Scientist: The target is a transglutaminase-like cysteine peptidase from Thalassospira sp. FZY0004, or possibly one domain of it: MARPVITIFVRSIPTMLSVSEIDRLVRGCFVYVPDLEEYDVREDWRSHEGAVRAGEVFRGDCDDFALTVAVIAKQEGYAPDDIRLAYVVTETGGGHLVCLIGDQMIDNRMRGPVPDTFPRYQWGSSMSLARPGIWQEVI

The starting design is a 63-residue minibinder: QIRFLKFFKKNRSNKDYLKFFKKHFKGKRAEKALEKFEKVLEENPNITGSEALHIFFSILFSL

The predicted pose of the binder on its target:
Amino acid sequence: MARPVITIFVRSIPTMLSVSEIDRLVRGCFVYVPDLEEYDVREDWRSHEGAVRAGEVFRGDCDDFALTVAVIAKQEGYAPDDIRLAYVVTETGGGHLVCLIGDQMIDNRMRGPVPDTFPRYQWGSSMSLARPGIWQEVI
Amino acid sequence: QIRFLKFFKKNRSNKDYLKFFKKHFKGKRAEKALEKFEKVLEENPNITGSEALHIFFSILFSL
């Protein structure tokens, strides 16, 4: 039985996390806190990339989840043009924030990444990390 | 629309932009971004709401 040399190592170049791996990483640390809405000064924006990298739980809402995903995607080397934060209106009429990486949507209301066409949201404003803070209507 | 975006549709004092971001952005990344943002405001009086958003978010994601 021959030992092919070609079975040796491909781990010499670290690969960036896939969209699914980012979703799983952040989601695995996330505890949604819906009951705090009446005492919450909402729209507090906190990124939790440190907690996620440390494997520590963080508590928050959709803003915290989406922002954390966006920061981690940037750290992983995704192009800023491909990382977007988007405000949407859900099927119940509520305001909600999601992160887009390419054509994939990462959303705390889902169980994993979905195509950005899958949910029947009404799209509002979005910004990309290529032009931070410039919020434009999604067409 | 996100309610805090309405705040920036009007031009405000730099003090008011800083106060608003301190109220709504929390954690270690935000604290560092606020320090840098404050220095930018010292050098650039009377920025627009659009400039405030762009500058702050640019700092926030550059860290």

Where do they meet?

Colleague: The binder's fourth helix lies against a largely nonpolar target surface that includes Leu67, Val71, Met127 and Pro132. Binder His24 and Lys26 form backbone hydrogen bonds with target Trp45, while the binder's N-terminal end reaches target Tyr87 and Trp135. All structures and binding changes here are computed, not measured.

Scientist: The first candidate combines the binder edits Leu53Lys and Phe61Tyr. Would you estimate that it improves, impairs or maintains binding?

Colleague: It likely impairs binding severely. In the fourth helix, Leu53 rests on target Gly133, and Phe61 nestles among target Leu67, Val71, Met127 and Leu129. The variant has no reliable bound arrangement. A charge and a hydroxyl may suit these nonpolar surroundings poorly, but their effects cannot be separated.

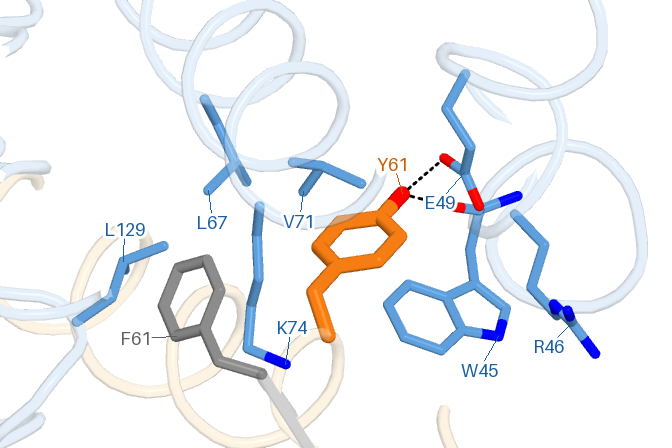
Binder Phe61Tyr, with the old side chain gray, the new one orange, and target residues including Leu67, Val71 and Leu129 blue. In every panel, a dashed line is a polar contact in that particular model; the discussion ignores those that don't recur across predictions.

Scientist: True or false: with Leu5Ile and His54Asn, the binder is expected to hold the target less tightly than the starting design does.

Colleague: True, it is predicted to bind far less tightly. Position 5, in the first helix, still meets target Trp135. Position 54, in the fourth, keeps its hydrogen bond to the backbone of target Pro132 but loses target Ile134. The histidine ring's packing may matter, though isoleucine's poorer fit to helices could also contribute.

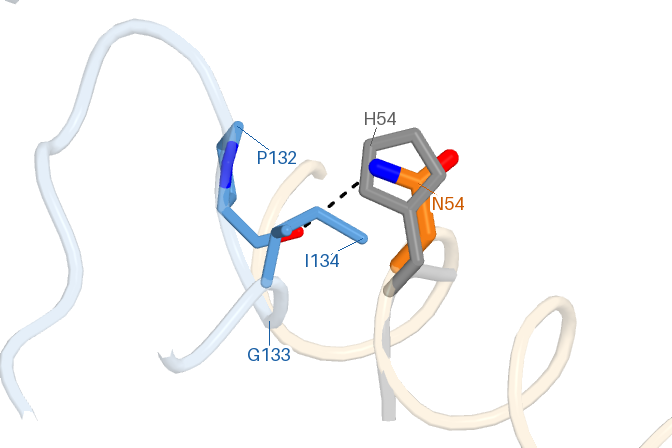
Binder His54Asn beside target Pro132, Gly133 and Ile134.

Scientist: True or false: Phe25Val with Lys26Trp is predicted to make it a weaker binder.

Colleague: True, it is expected to become much weaker. In the original loop, Phe25 leans on target Trp45, while Lys26 bonds to that residue's backbone and lies along target Arg46. The variant cannot be placed with confidence, perhaps because reshaping these side chains disturbs the backbone pairing.

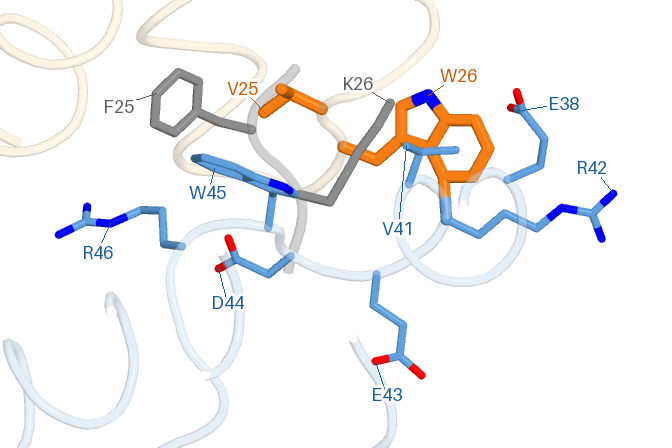
Binder Phe25Val and Lys26Trp with target residues including Asp44, Trp45 and Arg46.

Scientist: Would Arg29His be predicted to bind more weakly than the starting design, or more strongly?

Colleague: Far more weakly, most likely. From the third helix, Arg29 forms a salt bridge with target Glu49 and touches target Val71. With histidine, no convincing complex emerges. Being shorter and mostly uncharged, it probably cannot replace that bridge.

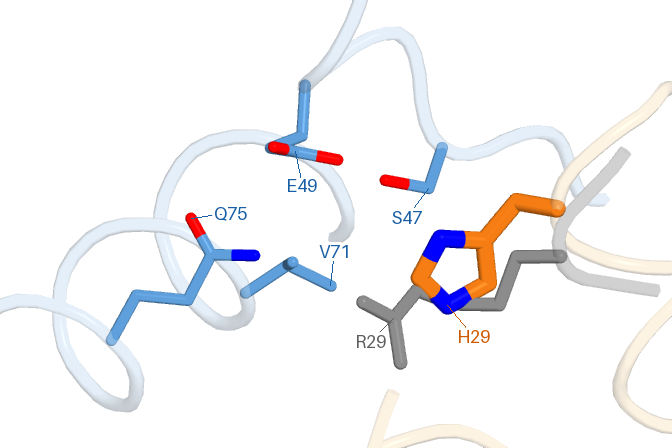
Binder Arg29His near target Ser47, Glu49, Val71 and Gln75.

Scientist: Does Ser58Met show enhanced computed affinity over the best design so far?

Colleague: No, predicted affinity is greatly diminished. Both residues contact target Pro132 from the fourth helix, so the contacts do not explain the loss. There may be little room for a longer side chain.

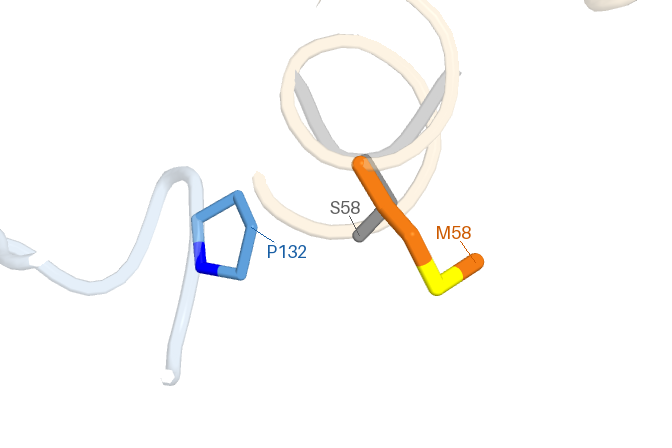
Binder Ser58Met beside target Pro132.

Scientist: Estimate whether Arg3Lys improves, impairs or maintains binding.

Colleague: It likely maintains it. Either positive side chain, in the first helix, only grazes target Glu43, so little changes. The starting design remains the best design so far.

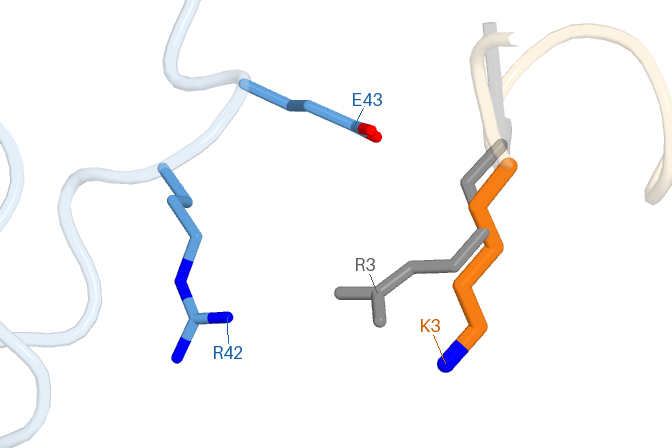
Binder Arg3Lys near target Arg42 and Glu43.

Scientist: True or false: the candidate with Arg3Ile and Phe4Met is expected to bind less tightly than that design.

Colleague: False; it is predicted to bind more tightly, and both edits carry forward. Ile3 has no lasting target contact. Where Phe4 only brushed target Glu43 and Trp45, Met4 settles against target Trp135, and binder Leu5 gains target Tyr87. Flexible methionine may help seat the first helix on these aromatic rings, though neither edit can be credited alone.

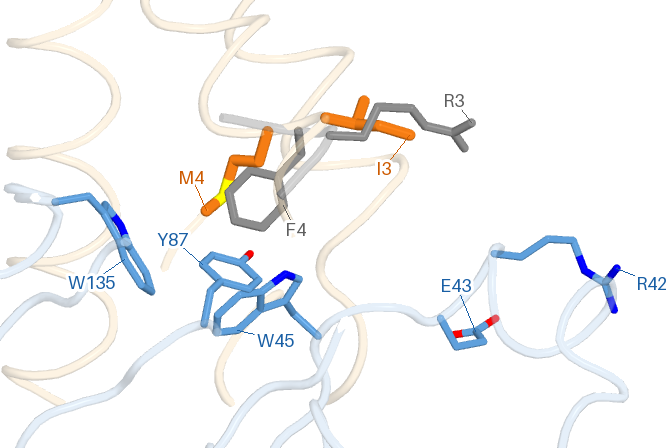
Binder Arg3Ile and Phe4Met with target Arg42, Glu43, Trp45, Tyr87 and Trp135.

Scientist: True or false: adding Ile2Glu and Arg29Tyr to this new design is predicted to weaken it.

Colleague: True, modelled binding becomes much weaker. In the N-terminal loop, Ile2 now only skims target Tyr87, whereas Glu2 presses against it and hydrogen-bonds to target Ser125. Tyr29, however, trades target Glu49 and Val71 for Ser47. Given Arg29His, the missing salt bridge is the likelier cause, although Glu2 could share the blame.

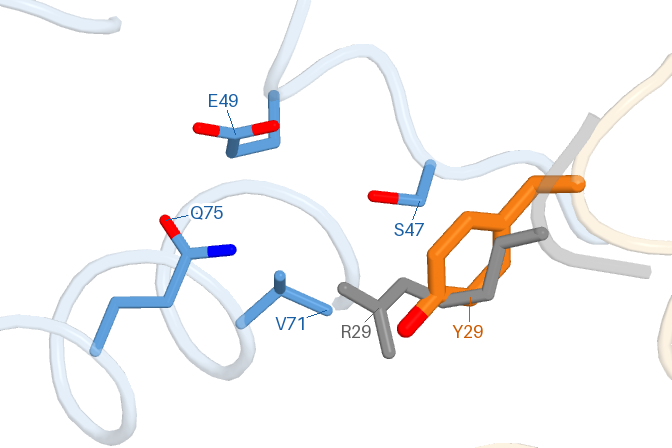
Binder Arg29Tyr near target Ser47, Glu49, Val71 and Gln75.

Scientist: Would Phe57Gln be expected to bind more weakly than the best design so far, or more strongly?

Colleague: Much more weakly, by prediction. Phe57 projects from the fourth helix among target Trp45, Met127, Pro132, Gly133 and Trp135. Glutamine leaves no dependable binding position, presumably because a polar amide cannot fill that hydrophobic space as a ring does.

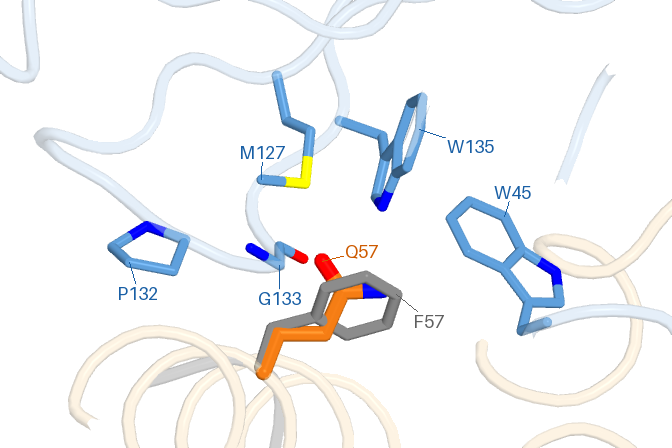
Binder Phe57Gln, laid onto the earlier design's pose, among target Trp45, Met127, Pro132, Gly133 and Trp135.

Scientist: Does Leu53Tyr with Phe57Asn enhance predicted affinity?

Colleague: No, computed affinity falls sharply. In the best design so far, Leu53 contacts target Gly133 and Trp135, one helical turn from Phe57. The variant's placement is uncertain. Losing the ring at 57 could be enough to explain this, so it says little about Tyr53.

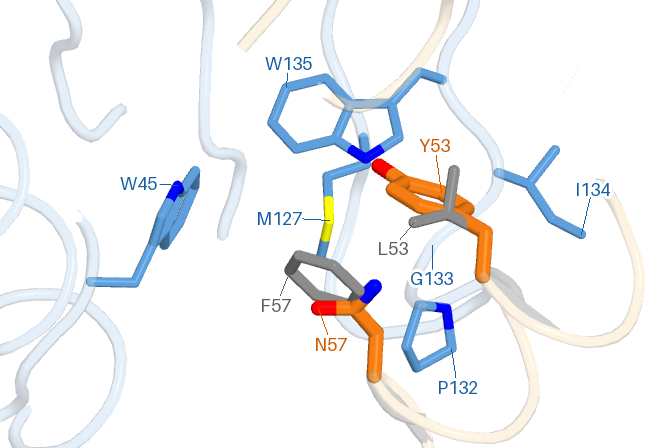
Binder Leu53Tyr and Phe57Asn, laid onto the earlier design's pose, near target residues including Trp45, Gly133 and Trp135.

Scientist: What is your estimate for Lys23Gly with Phe61Ser: improved, impaired or maintained binding?

Colleague: Likely impaired, and badly. The binder adopts a different pose. Lys23, in the second helix, had no stable contact, and Gly23 just brushes target Trp135. Ser61 leaves phenylalanine's nonpolar patch and hydrogen-bonds to target Gln122. Removing that anchor may let the binder shift, while glycine may loosen its helix.

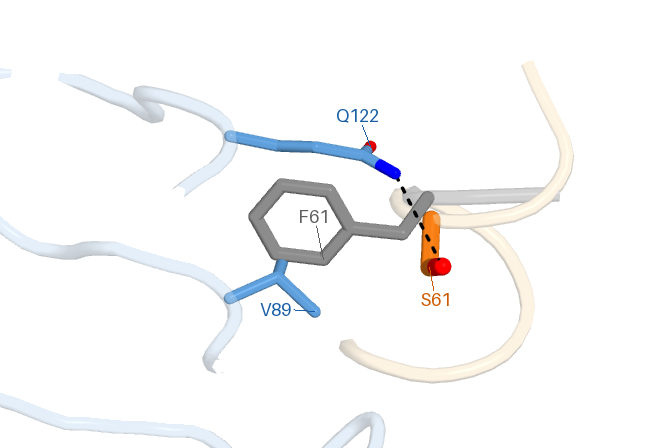
Binder Phe61Ser, with the old binder laid onto the new pose, near target Val89 and Gln122.

Scientist: True or false: Lys23Phe is expected to bind less tightly than the best design so far.

Colleague: True, far less tightly in the prediction. Phe23 gains contact with target Arg42 where lysine had no steady partner, so the contacts leave this unexplained. An added contact need not mean a better design.

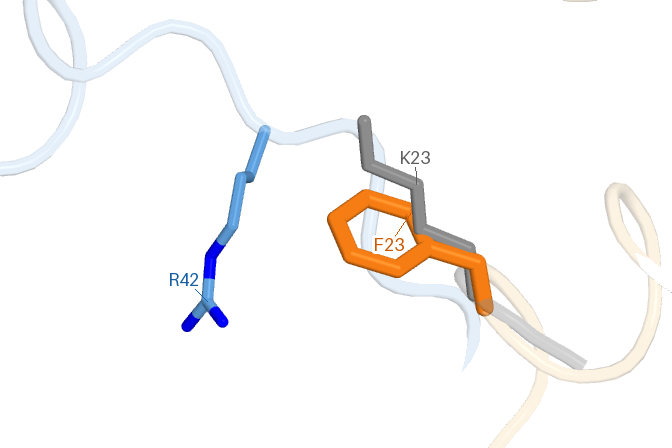
Binder Lys23Phe beside target Arg42.

Scientist: True or false: Ile2Phe is predicted to make it a weaker binder.

Colleague: False, it is expected to become stronger, and this is now the best design so far. Phe2 rests against target Tyr87, which Ile2 scarcely reached. Binder Met4 also gains target Trp45 and Tyr87, and binder Phe61 gains target Ala70. The larger hydrophobic side chain may help the wider interface settle.

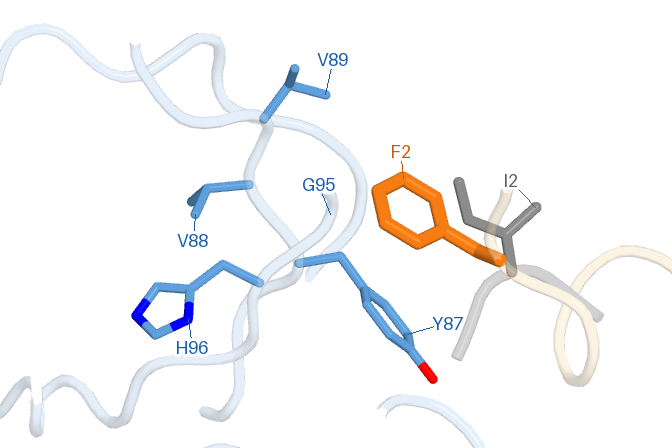
Binder Ile2Phe with target Tyr87, Val88, Val89, Gly95 and His96.

Scientist: Would Phe2Leu then be expected to bind more weakly, or more strongly?

Colleague: Probably neither; predicted binding is roughly equal, so Phe2 stays. Leu2 keeps target Tyr87 and adds Glu43, Trp45 and Trp135. Meanwhile, binder Met4 and Leu5 lose target Tyr87, and binder Phe57 loses target Trp45. The gains and losses seem to cancel.

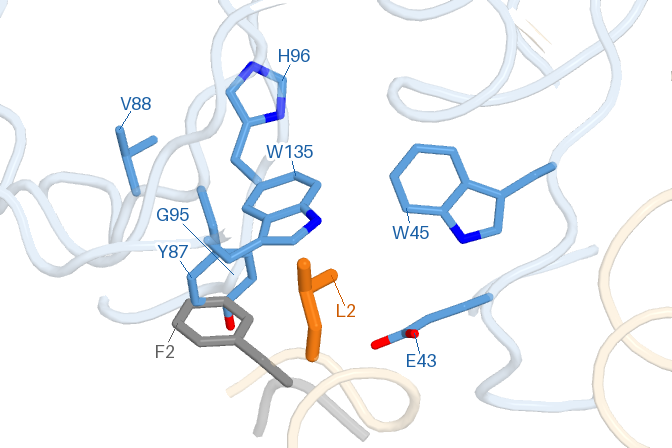
Binder Phe2Leu among target residues including Glu43, Trp45, Tyr87 and Trp135.

Scientist: Does the candidate with Ser50Lys and Ser58Thr show enhanced predicted affinity?

Colleague: No, modelled affinity is much diminished. In the fourth helix, position 50 goes from no steady contact to grazing target Gly133, while Thr58 hardly reaches target Pro132, where serine sat closely. Binder Met4 loses target Trp45 and Tyr87, and binder Phe57 loses target Trp135. As with Ser58Met, extra bulk at 58 may be unwelcome, but Lys50 could contribute.

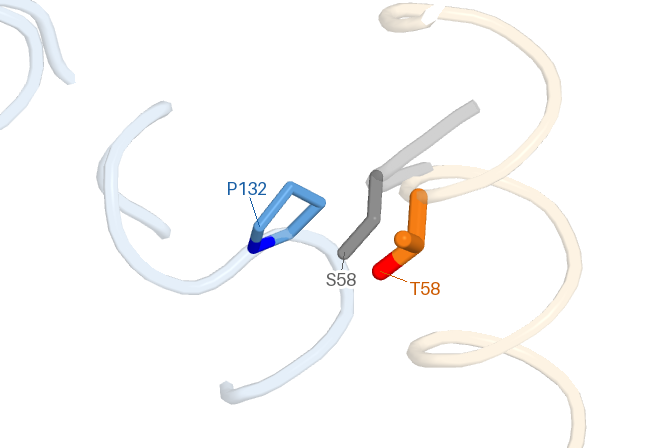
Binder Ser58Thr beside target Pro132.

Scientist: Estimate whether Leu60Phe improves, impairs or maintains binding.

Colleague: It likely maintains it, and Leu60 is retained. This fourth-helix leucine has no persistent target contact. Phenylalanine reaches target Leu67, but binder Met4 loses target Tyr87, possibly offsetting the gain.

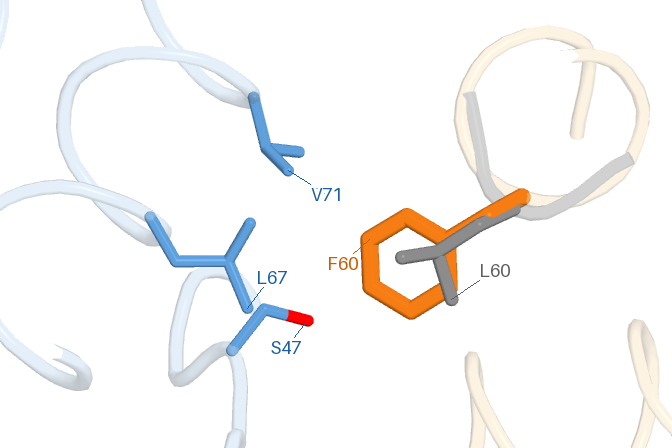
Binder Leu60Phe near target Ser47, Leu67 and Val71.

Scientist: True or false: Met4Pro with Phe61Tyr is expected to bind less tightly than the best design so far.

Colleague: True, it is predicted to bind far less tightly. Met4 lay against target Trp45, Tyr87 and Trp135, and Phe61 occupied the patch around target Leu67 and Val71. No trustworthy pose remains. Proline may distort the first helix, and tyrosine's hydroxyl may be hard to bury, but neither edit appears alone.

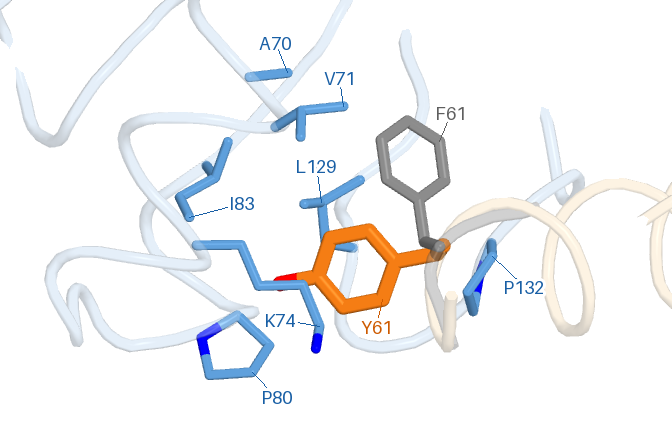
Binder Phe61Tyr, laid onto the earlier design's pose, near target residues including Ala70, Val71, Lys74 and Leu129.

Scientist: Which design is best overall?

Colleague: The one carrying Ile2Phe, Arg3Ile and Phe4Met. Its interface is modelled with confidence, and it is predicted to bind far better than the start: QFIMLKFFKKNRSNKDYLKFFKKHFKGKRAEKALEKFEKVLEENPNITGSEALHIFFSILFSL

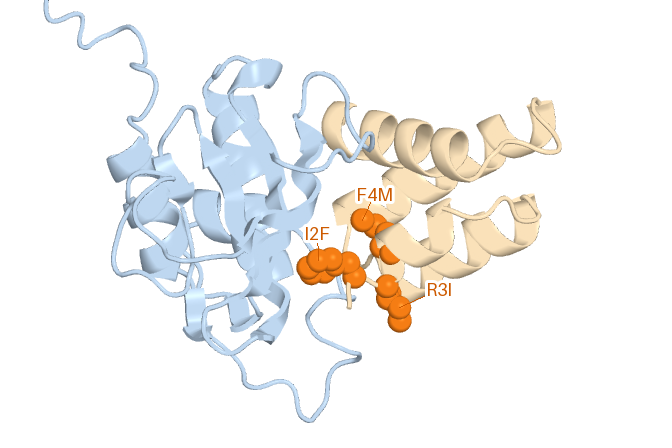
The final complex, with the target pale blue, the binder pale orange, and side chains that differ from the start as orange spheres.

Scientist: So what does this target want from a binder?

Colleague: The predictions favor phenylalanines at binder positions 57 and 61, filling the nonpolar surface around target Met127, with the clearest evidence for 57. Nearby, they favor a small serine at 58. Binder Leu53 and His54 seem worth keeping, as do Phe25 and Lys26 along target Trp45, although all four change only in paired edits. Position 29 appears to need a long, positive side chain facing target Glu49.

The predicted gains come from the binder's N-terminal end, near target Trp45, Tyr87 and Trp135: phenylalanine or leucine at 2, and Ile3 together with Met4. The predictions argue against polar replacements for the anchoring phenylalanines, more bulk at 58, losing the salt bridge, replacing Lys23 despite its lack of steady contacts, and probably proline in the first helix.